# Mutating an antibody against a BON domain protein

The starting design is an antibody Fv that sits across the strands and one helix of its target, a BON domain-containing protein from the Terrabacteria group.

Target: MPLEDKQTRRLVEREVAKHPIDSSLMTVAVINGVAYLGGRAGPLRGALGRGVDVKRELGLIAEAVSQLRGIQDVVNDVQLGL

Starting design: VH: QVQLVQSGAEVKKPGSSVKVSCKASGGTRGAYAISWVRQAPGQGLEWMGWIIPILGITNYAQKFQGRVIITADESSNTAYMELNSLKSEDTAVYYCAKDPGGGGGRKVYSLNDGLEIWGQGTMVTVSS VL: DIVLTQTPLSLPVSLGDQASISCRSSQSLEDIFGNNALHWYLQKPGQSPKLLIYKASNRASGVPDRFSGSGSGTDFTLKISRVEAEDLGVYFCSQNLQVSLYTFGAGTKLELK

Backbone model:
Amino acid sequence: MPLEDKQTRRLVEREVAKHPIDSSLMTVAVINGVAYLGGRAGPLRGALGRGVDVKRELGLIAEAVSQLRGIQDVVNDVQLGL
Amino acid sequence: QVQLVQSGAEVKKPGSSVKVSCKASGGTRGAYAISWVRQAPGQGLEWMGWIIPILGITNYAQKFQGRVIITADESSNTAYMELNSLKSEDTAVYYCAKDPGGGGGRKVYSLNDGLEIWGQGTMVTVSS
Amino acid sequence: DIVLTQTPLSLPVSLGDQASISCRSSQSLEDIFGNNALHWYLQKPGQSPKLLIYKASNRASGVPDRFSGSGSGTDFTLKISRVEAEDLGVYFCSQNLQVSLYTFGAGTKLELK
Repeated sequence: MPLEDKQTRRLVEREVAKHPIDSSLMTVAVINGVAYLGGRAGPLRGALGRGVDVKRELGLIAEAVSQLRGIQDVVNDVQLGL
Repeated sequence: QVQLVQSGAEVKKPGSSVKVSCKASGGTRGAYAISWVRQAPGQGLEWMGWIIPILGITNYAQKFQGRVIITADESSNTAYMELNSLKSEDTAVYYCAKDPGGGGGRKVYSLNDGLEIWGQGTMVTVSS
Repeated sequence: DIVLTQTPLSLPVSLGDQASISCRSSQSLEDIFGNNALHWYLQKPGQSPKLLIYKASNRASGVPDRFSGSGSGTDFTLKISRVEAEDLGVYFCSQNLQVSLYTFGAGTKLELK
């Protein structure tokens, strides 16, 4: 059974939360320096989501997560749509 | 040079199970997926699911949910596909296949690469 | 599910002909980095599939430059500029946008007239 790095997972979750998307259905795991981003993401409701390209934001998230200390690789398995 | 070597052909009765192994020879590093794909005689390719061995995360095609179990033993570089409750329509060649994965300077891997390395295939015949 | 439709299903050729195979997707295959998650394989009789083209237009290692892939979004094409005997077999397109599901086209059999 791979051991999850819960401390680094929280850093990844904090990074995801900085972005203007609905990430409430995303899943995050960090194991052996590999971050897994899964689940689903979509636009925020109302004015907060206006003009936001969720696909582009997920790319920015994956790149930002790849730059966090303790992250060697990022696996992006996030689906669009809630 | 990575190679995937699968276990030998099997003949099974309906209602039984089969477990096919897929051993990666040669070094693998970083996150990658091993997919299982089957091909019934004279037919096309059908994806069954994948595992990312370093993470232990699996994803199964909806058609096989509840009947397929994909596992990996990282210490032996071997993945397994177990298909339960076999029926005659499960007669097929079963392939394992690997994508190139992450590493080598690429930090973000979206698992949307092609399957670059394929095993030789394992014929599973289900008959009474 | 994302459906891939290949045309034609059978393509009779003479050696030296140019061949063209179409794969159309029920949805866009563009990923979050702008790559198209569409791949082409050749399966020769009695063999495992072999990757020819990945991400629409990139030749896999060892694939001759007579093979080329093109297209984006929903419409993709594999071309062979000069068919050789070793090119005969069944060609499949596949997609794996966002990892959740691989699907394959039904295949195109490239065969001698």

Numbering is sequential along each chain. In heavy-chain CDR-H3, K107 and Y109 pair their backbones with the target strand at V74 and N76, while CDR-H2 covers target I31, V34 and Y36. Light-chain E30 forms a salt bridge with target K55, and CDR-L3 meets target D77 and Q79.

All structures and changes in binding here are computed, not measured. Each design mutates the parent sequence, meaning the best so far.

## Heavy-chain A to E at position 31, K to G at position 107

A31 grazes target V34, D73 and V75; K107 contacts target S66, Q72 and V74. Do these mutations strengthen binding?

Result: No, predicted binding is far weaker, with no reliable pose. Glutamate may repel target D73, and glycine may loosen the paired backbone.

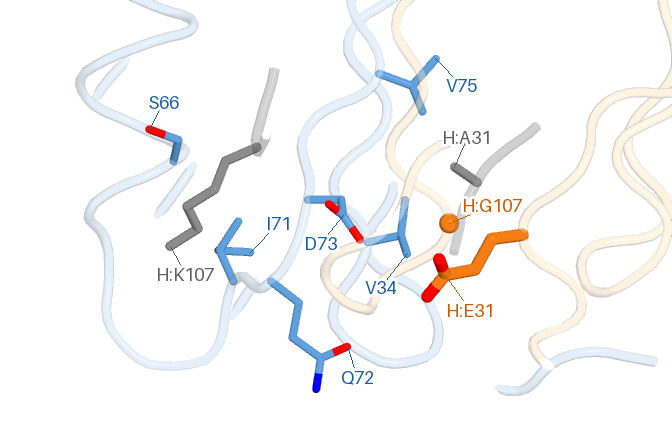
Heavy-chain K107G and A31E are overlaid on the parent pose near target S66 and D73, with old side chains gray, new ones orange and target residues blue. Throughout, dashed lines are the polar contacts of just the one model drawn; only those that persist from model to model count as bonds in the text.

## Heavy-chain Y to V at position 109, light-chain I to Y at position 32

Y109 pairs with the target strand; I32 rests against target K55 and L58. Would this design bind any differently?

Result: No, essentially no differently in the prediction. Valine keeps the backbone bonds. Tyrosine adds target N76, L80 and a hydrogen bond to the V78 backbone, perhaps offset by contacts lost elsewhere.

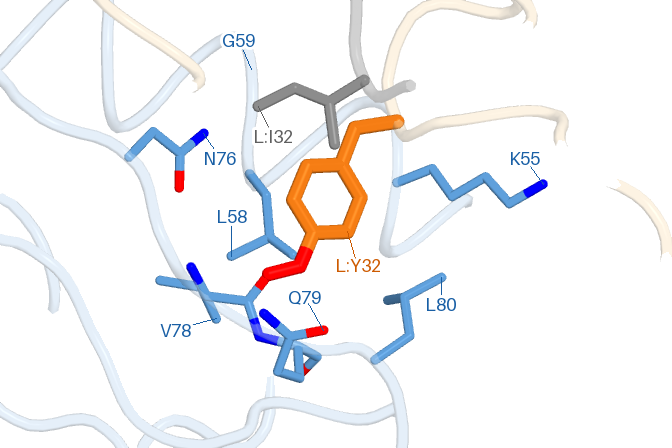
Light-chain I32Y appears with target K55, L58, V78 and L80.

## Light-chain I to K at position 32, S to E at position 100

I32 touches target K55 and L58; S100 hydrogen-bonds to target Q79. Would the mutated complex be more or less stable?

Result: Much less stable, as modelled, and its arrangement is uncertain. Both mutations may bring like charges together, lysine near target K55 and glutamate near target D77.

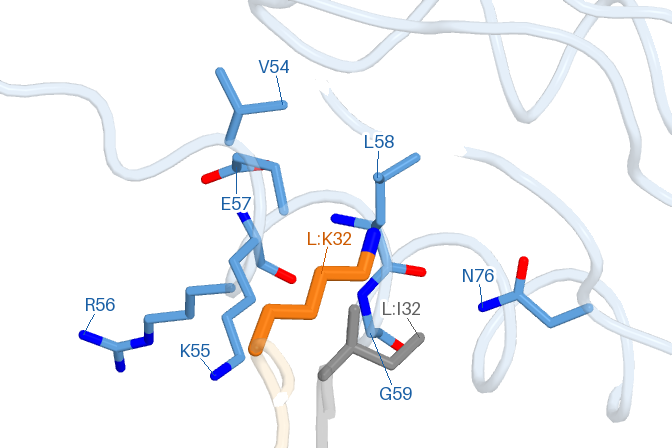
Light-chain I32K is overlaid on the parent pose near target K55 and L58.

## Light-chain V to G at position 99

V99 lies against target D77. What does removing its side chain do to affinity?

Result: It raises predicted affinity, and this becomes the parent sequence. Glycine only brushes target D77, so the gain may come from relieving crowding or freeing the loop's backbone.

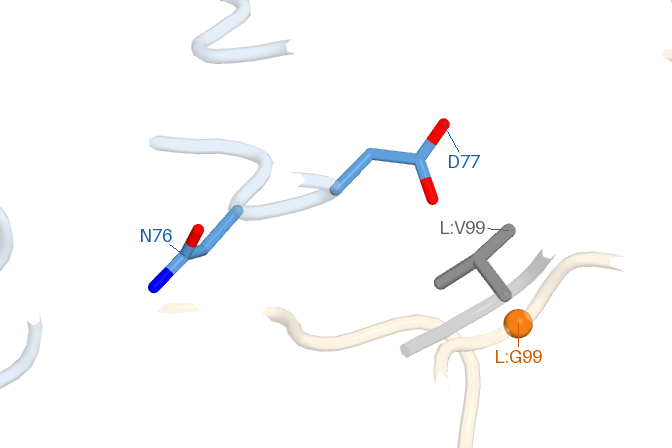
Light-chain V99G appears with target N76 and D77.

## Heavy-chain R to A at position 106, light-chain I to Y at position 32

R106 hydrogen-bonds to the backbones of target Q67 and Q72; I32 touches target K55. Do these mutations tighten the hold?

Result: No, predicted binding stays roughly where it was. Alanine keeps only the bond to target Q72, while tyrosine adds target G59 and N76. The effects may be small or may cancel.

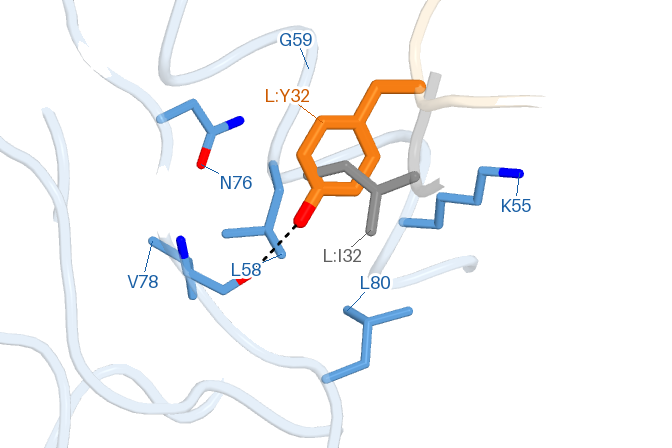
Light-chain I32Y appears with target K55, G59 and N76.

## Heavy-chain K to Y at position 107, light-chain I to D at position 32

K107 pairs with target V74; I32 touches target K55. Would binding differ from that of the parent sequence?

Result: Yes, it is predicted to be far weaker, without a dependable pose. Aspartate may sit poorly near nonpolar target L58, or tyrosine may crowd the strand.

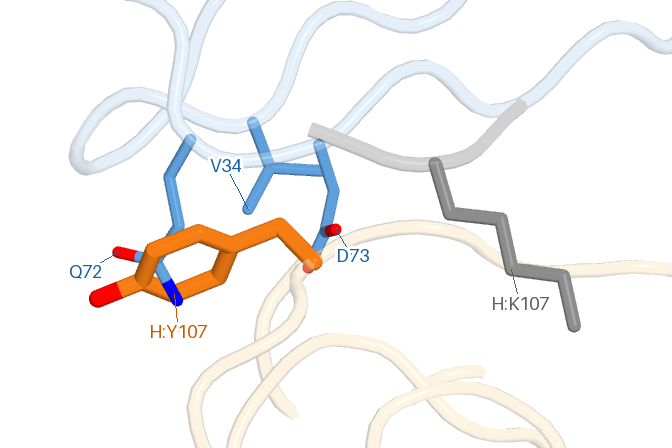
Heavy-chain K107Y is overlaid on the parent pose near target Q72 and D73.

## Heavy-chain K to S at position 107, Y to W at position 109

Both residues pair with the target strand, and Y109 also touches target V75. Would the complex gain or lose stability?

Result: It is computed to be about equally stable, so the parent sequence stays. Serine adds a hydrogen bond to target D73, and tryptophan keeps tyrosine's contacts. Backbone pairing survives, which may explain the tolerance.

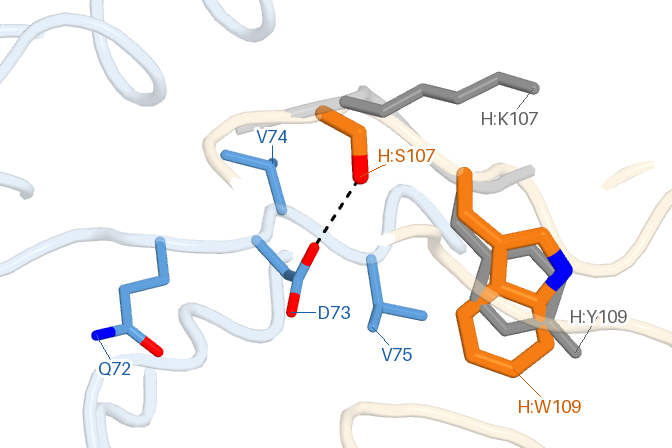
Heavy-chain Y109W and K107S appear with target D73, V74 and V75.

## Heavy-chain L to F at position 55, V to I at position 108

L55 covers target I31, V34, Y36 and V75; V108 meets target A62. What happens to affinity?

Result: Predicted affinity rises, and both mutations are carried forward. Phenylalanine trades target V75 for A29, and isoleucine adds target E63. Either larger nonpolar side chain may fill space better.

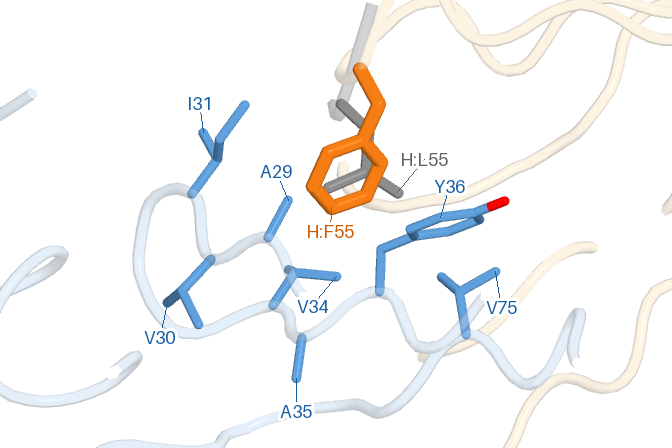
Heavy-chain L55F appears with target A29, I31, V34 and Y36.

## Heavy-chain F to G at position 55, I to R at position 108

F55 covers target A29, I31, V34 and Y36; I108 meets target A62 and E63. Does this pair strengthen binding?

Result: No, modelled binding gets far weaker, and no clear pose emerges. Glycine probably leaves the hydrophobic patch uncovered, and arginine may fit badly against the helix.

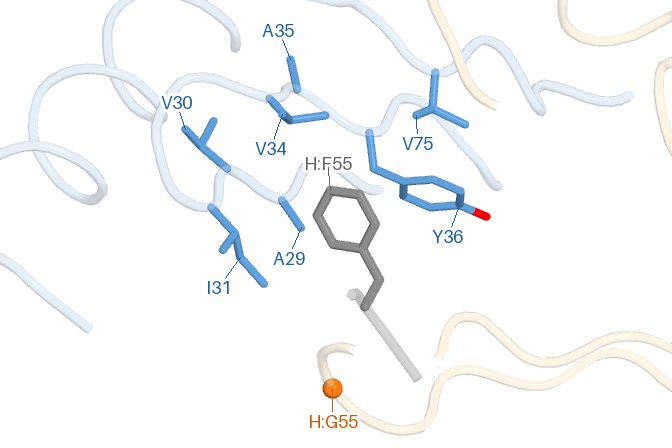
Heavy-chain F55G is overlaid on the parent pose near target I31, V34 and Y36.

## Heavy-chain K to S at position 107, light-chain G to L at position 99

K107 contacts target S66 and V74; G99 hardly reaches target Q79. Would this design bind differently?

Result: Yes, far more weakly in the prediction, with its placement unresolved. Serine was tolerated earlier, beside another mutation, so leucine's bulk is the likelier cause.

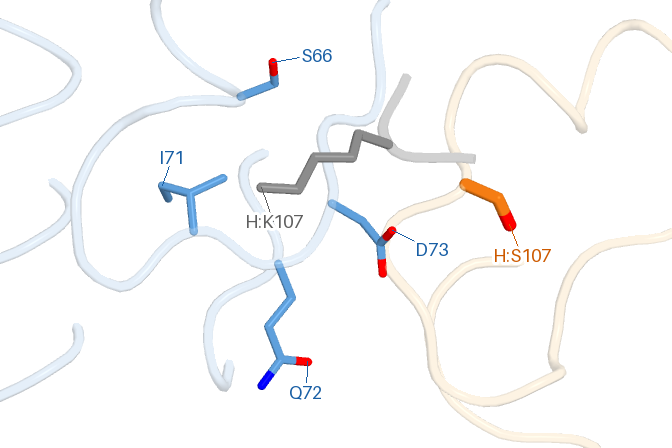
Heavy-chain K107S is overlaid on the parent pose near target S66 and D73.

## Heavy-chain A to V at position 31, F to I at position 55

A31 skims target V34 and V75; F55 covers the patch around target I31. With these mutations, would the complex be more or less stable?

Result: More stable, as computed, making this the parent sequence. Valine settles against target V34 and D73, while isoleucine keeps target I31, V34 and Y36. The backbones of heavy-chain I54 and light-chain G99 gain hydrogen bonds to target N32 and D77, respectively. Either mutation could be helping the loops seat closer.

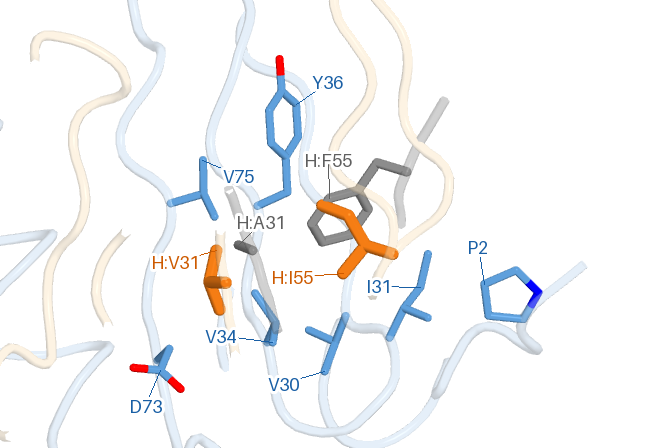
Heavy-chain F55I and A31V appear with target I31, V34, Y36 and D73.

## Heavy-chain I to L at position 55, light-chain D to Y at position 31

I55 touches target I31, V34 and Y36; D31's backbone hydrogen-bonds to target K55. What do these mutations do to affinity?

Result: They lower predicted affinity. Leucine covers the same patch, and tyrosine switches to target N76, V78 and L80. Heavy-chain I52 and I54 lose contacts, suggesting that CDR-H2 sits less snugly.

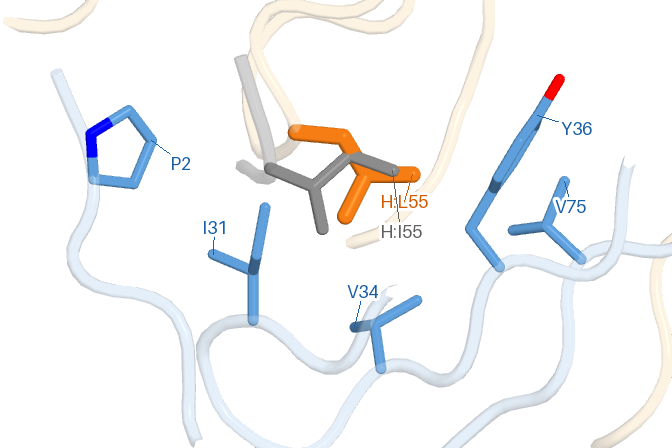
Heavy-chain I55L appears with target I31, V34 and Y36.

## Light-chain G to N at position 99

G99's backbone hydrogen-bonds to target D77. Does asparagine strengthen the hold?

Result: No, predicted binding gets weaker. Asparagine touches target Q79, but the backbone bond disappears, consistent with this loop fitting best without a side chain here.

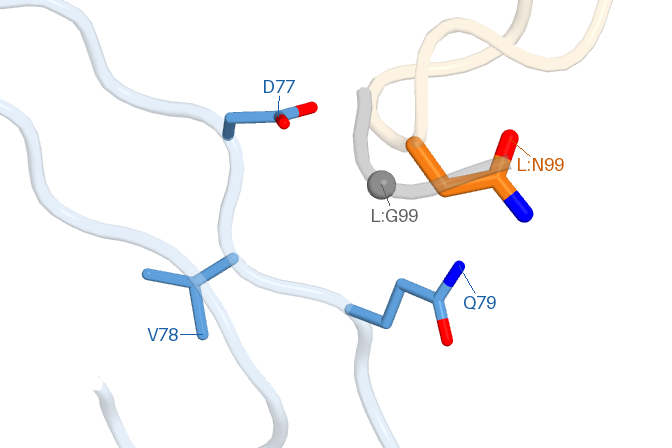
Light-chain G99N appears with target D77, V78 and Q79.

## Heavy-chain Y to D at position 109, light-chain Q to H at position 98

Y109 pairs with the strand and touches target V75; Q98 skirts target N76 through Q79. Would binding change?

Result: Yes, it is expected to be far weaker, and the pose is unreliable. Aspartate may bury a charge by target V75, where valine and tryptophan were tolerated, though histidine could contribute.

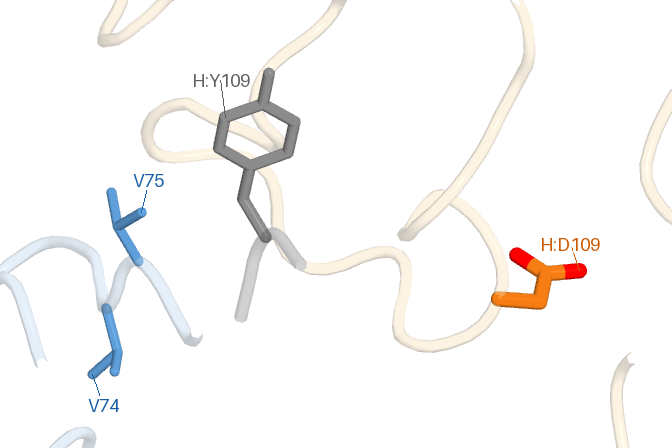
Heavy-chain Y109D is overlaid on the parent pose near target V74 and V75.

## Heavy-chain I to F at position 55, light-chain G to T at position 99

I55 covers the hydrophobic patch; G99 bonds to target D77. Would the complex become more or less stable?

Result: Far less stable in the model, although phenylalanine adds target A29 and V30 and threonine hydrogen-bonds to target D77. Heavy-chain I52 and I54 lose their earlier contacts. Phenylalanine featured in a previous improvement, so suspicion falls more on losing glycine.

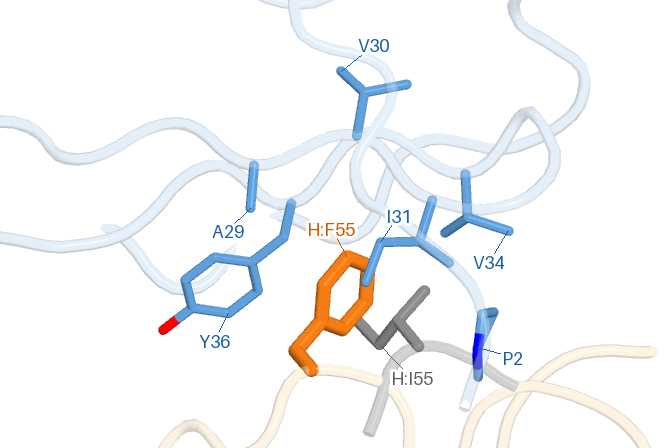
Heavy-chain I55F appears with target A29, V30, I31, V34 and Y36.

## Heavy-chain I to M at position 55, Y to W at position 109

I55 meets target I31, V34 and Y36; Y109 runs along target V74 through N76. How does affinity respond?

Result: Predicted affinity falls. Both replacements keep those contacts, but heavy-chain I52 and I54 lose their packing against target V75 and V34. Tryptophan was tolerated before, so flexible methionine may support CDR-H2 less well.

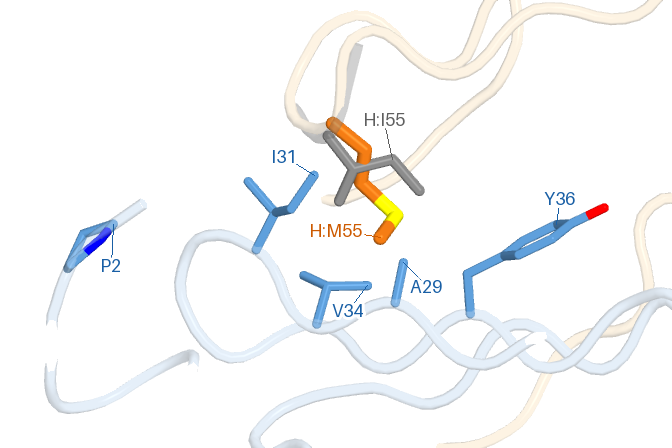
Heavy-chain I55M appears with target I31, V34 and Y36.

## The final design and what the target wants

The best design, predicted to bind far better than the start, carries heavy-chain A to V at position 31, L to I at position 55 and V to I at position 108, plus light-chain V to G at position 99.

Final design: VH: QVQLVQSGAEVKKPGSSVKVSCKASGGTRGVYAISWVRQAPGQGLEWMGWIIPIIGITNYAQKFQGRVIITADESSNTAYMELNSLKSEDTAVYYCAKDPGGGGGRKIYSLNDGLEIWGQGTMVTVSS VL: DIVLTQTPLSLPVSLGDQASISCRSSQSLEDIFGNNALHWYLQKPGQSPKLLIYKASNRASGVPDRFSGSGSGTDFTLKISRVEAEDLGVYFCSQNLQGSLYTFGAGTKLELK

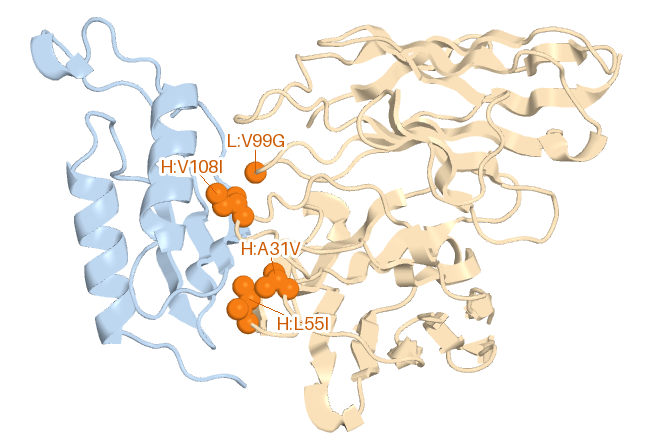
The final complex shows the target pale blue, the binder pale orange and the mutated side chains as orange spheres.

The predictions favor backbone pairing between heavy-chain positions 107 and 109 and the target strand at V74 and N76, surrounded by branched nonpolar side chains. On the heavy chain, these are I55 over target I31, V34 and Y36, V31 beside target V34, and I108 against target A62, although none was tested alone. Heavy-chain position 109 appears to accept nonpolar or aromatic residues.

On the light chain, the clearest preference is glycine at position 99, its backbone bonded to target D77. The favored design also keeps the light-chain E30 salt bridge to target K55 and an uncharged residue at light-chain position 32.

Designs that add charge at heavy-chain positions 31, 108 or 109, or light-chain positions 32 or 100, are all predicted to fare badly, as are those with glycine at heavy-chain position 55 or 107, though each carries two mutations. Extra contacts from a bigger side chain do not ensure better predicted binding, especially when neighboring residues lose theirs.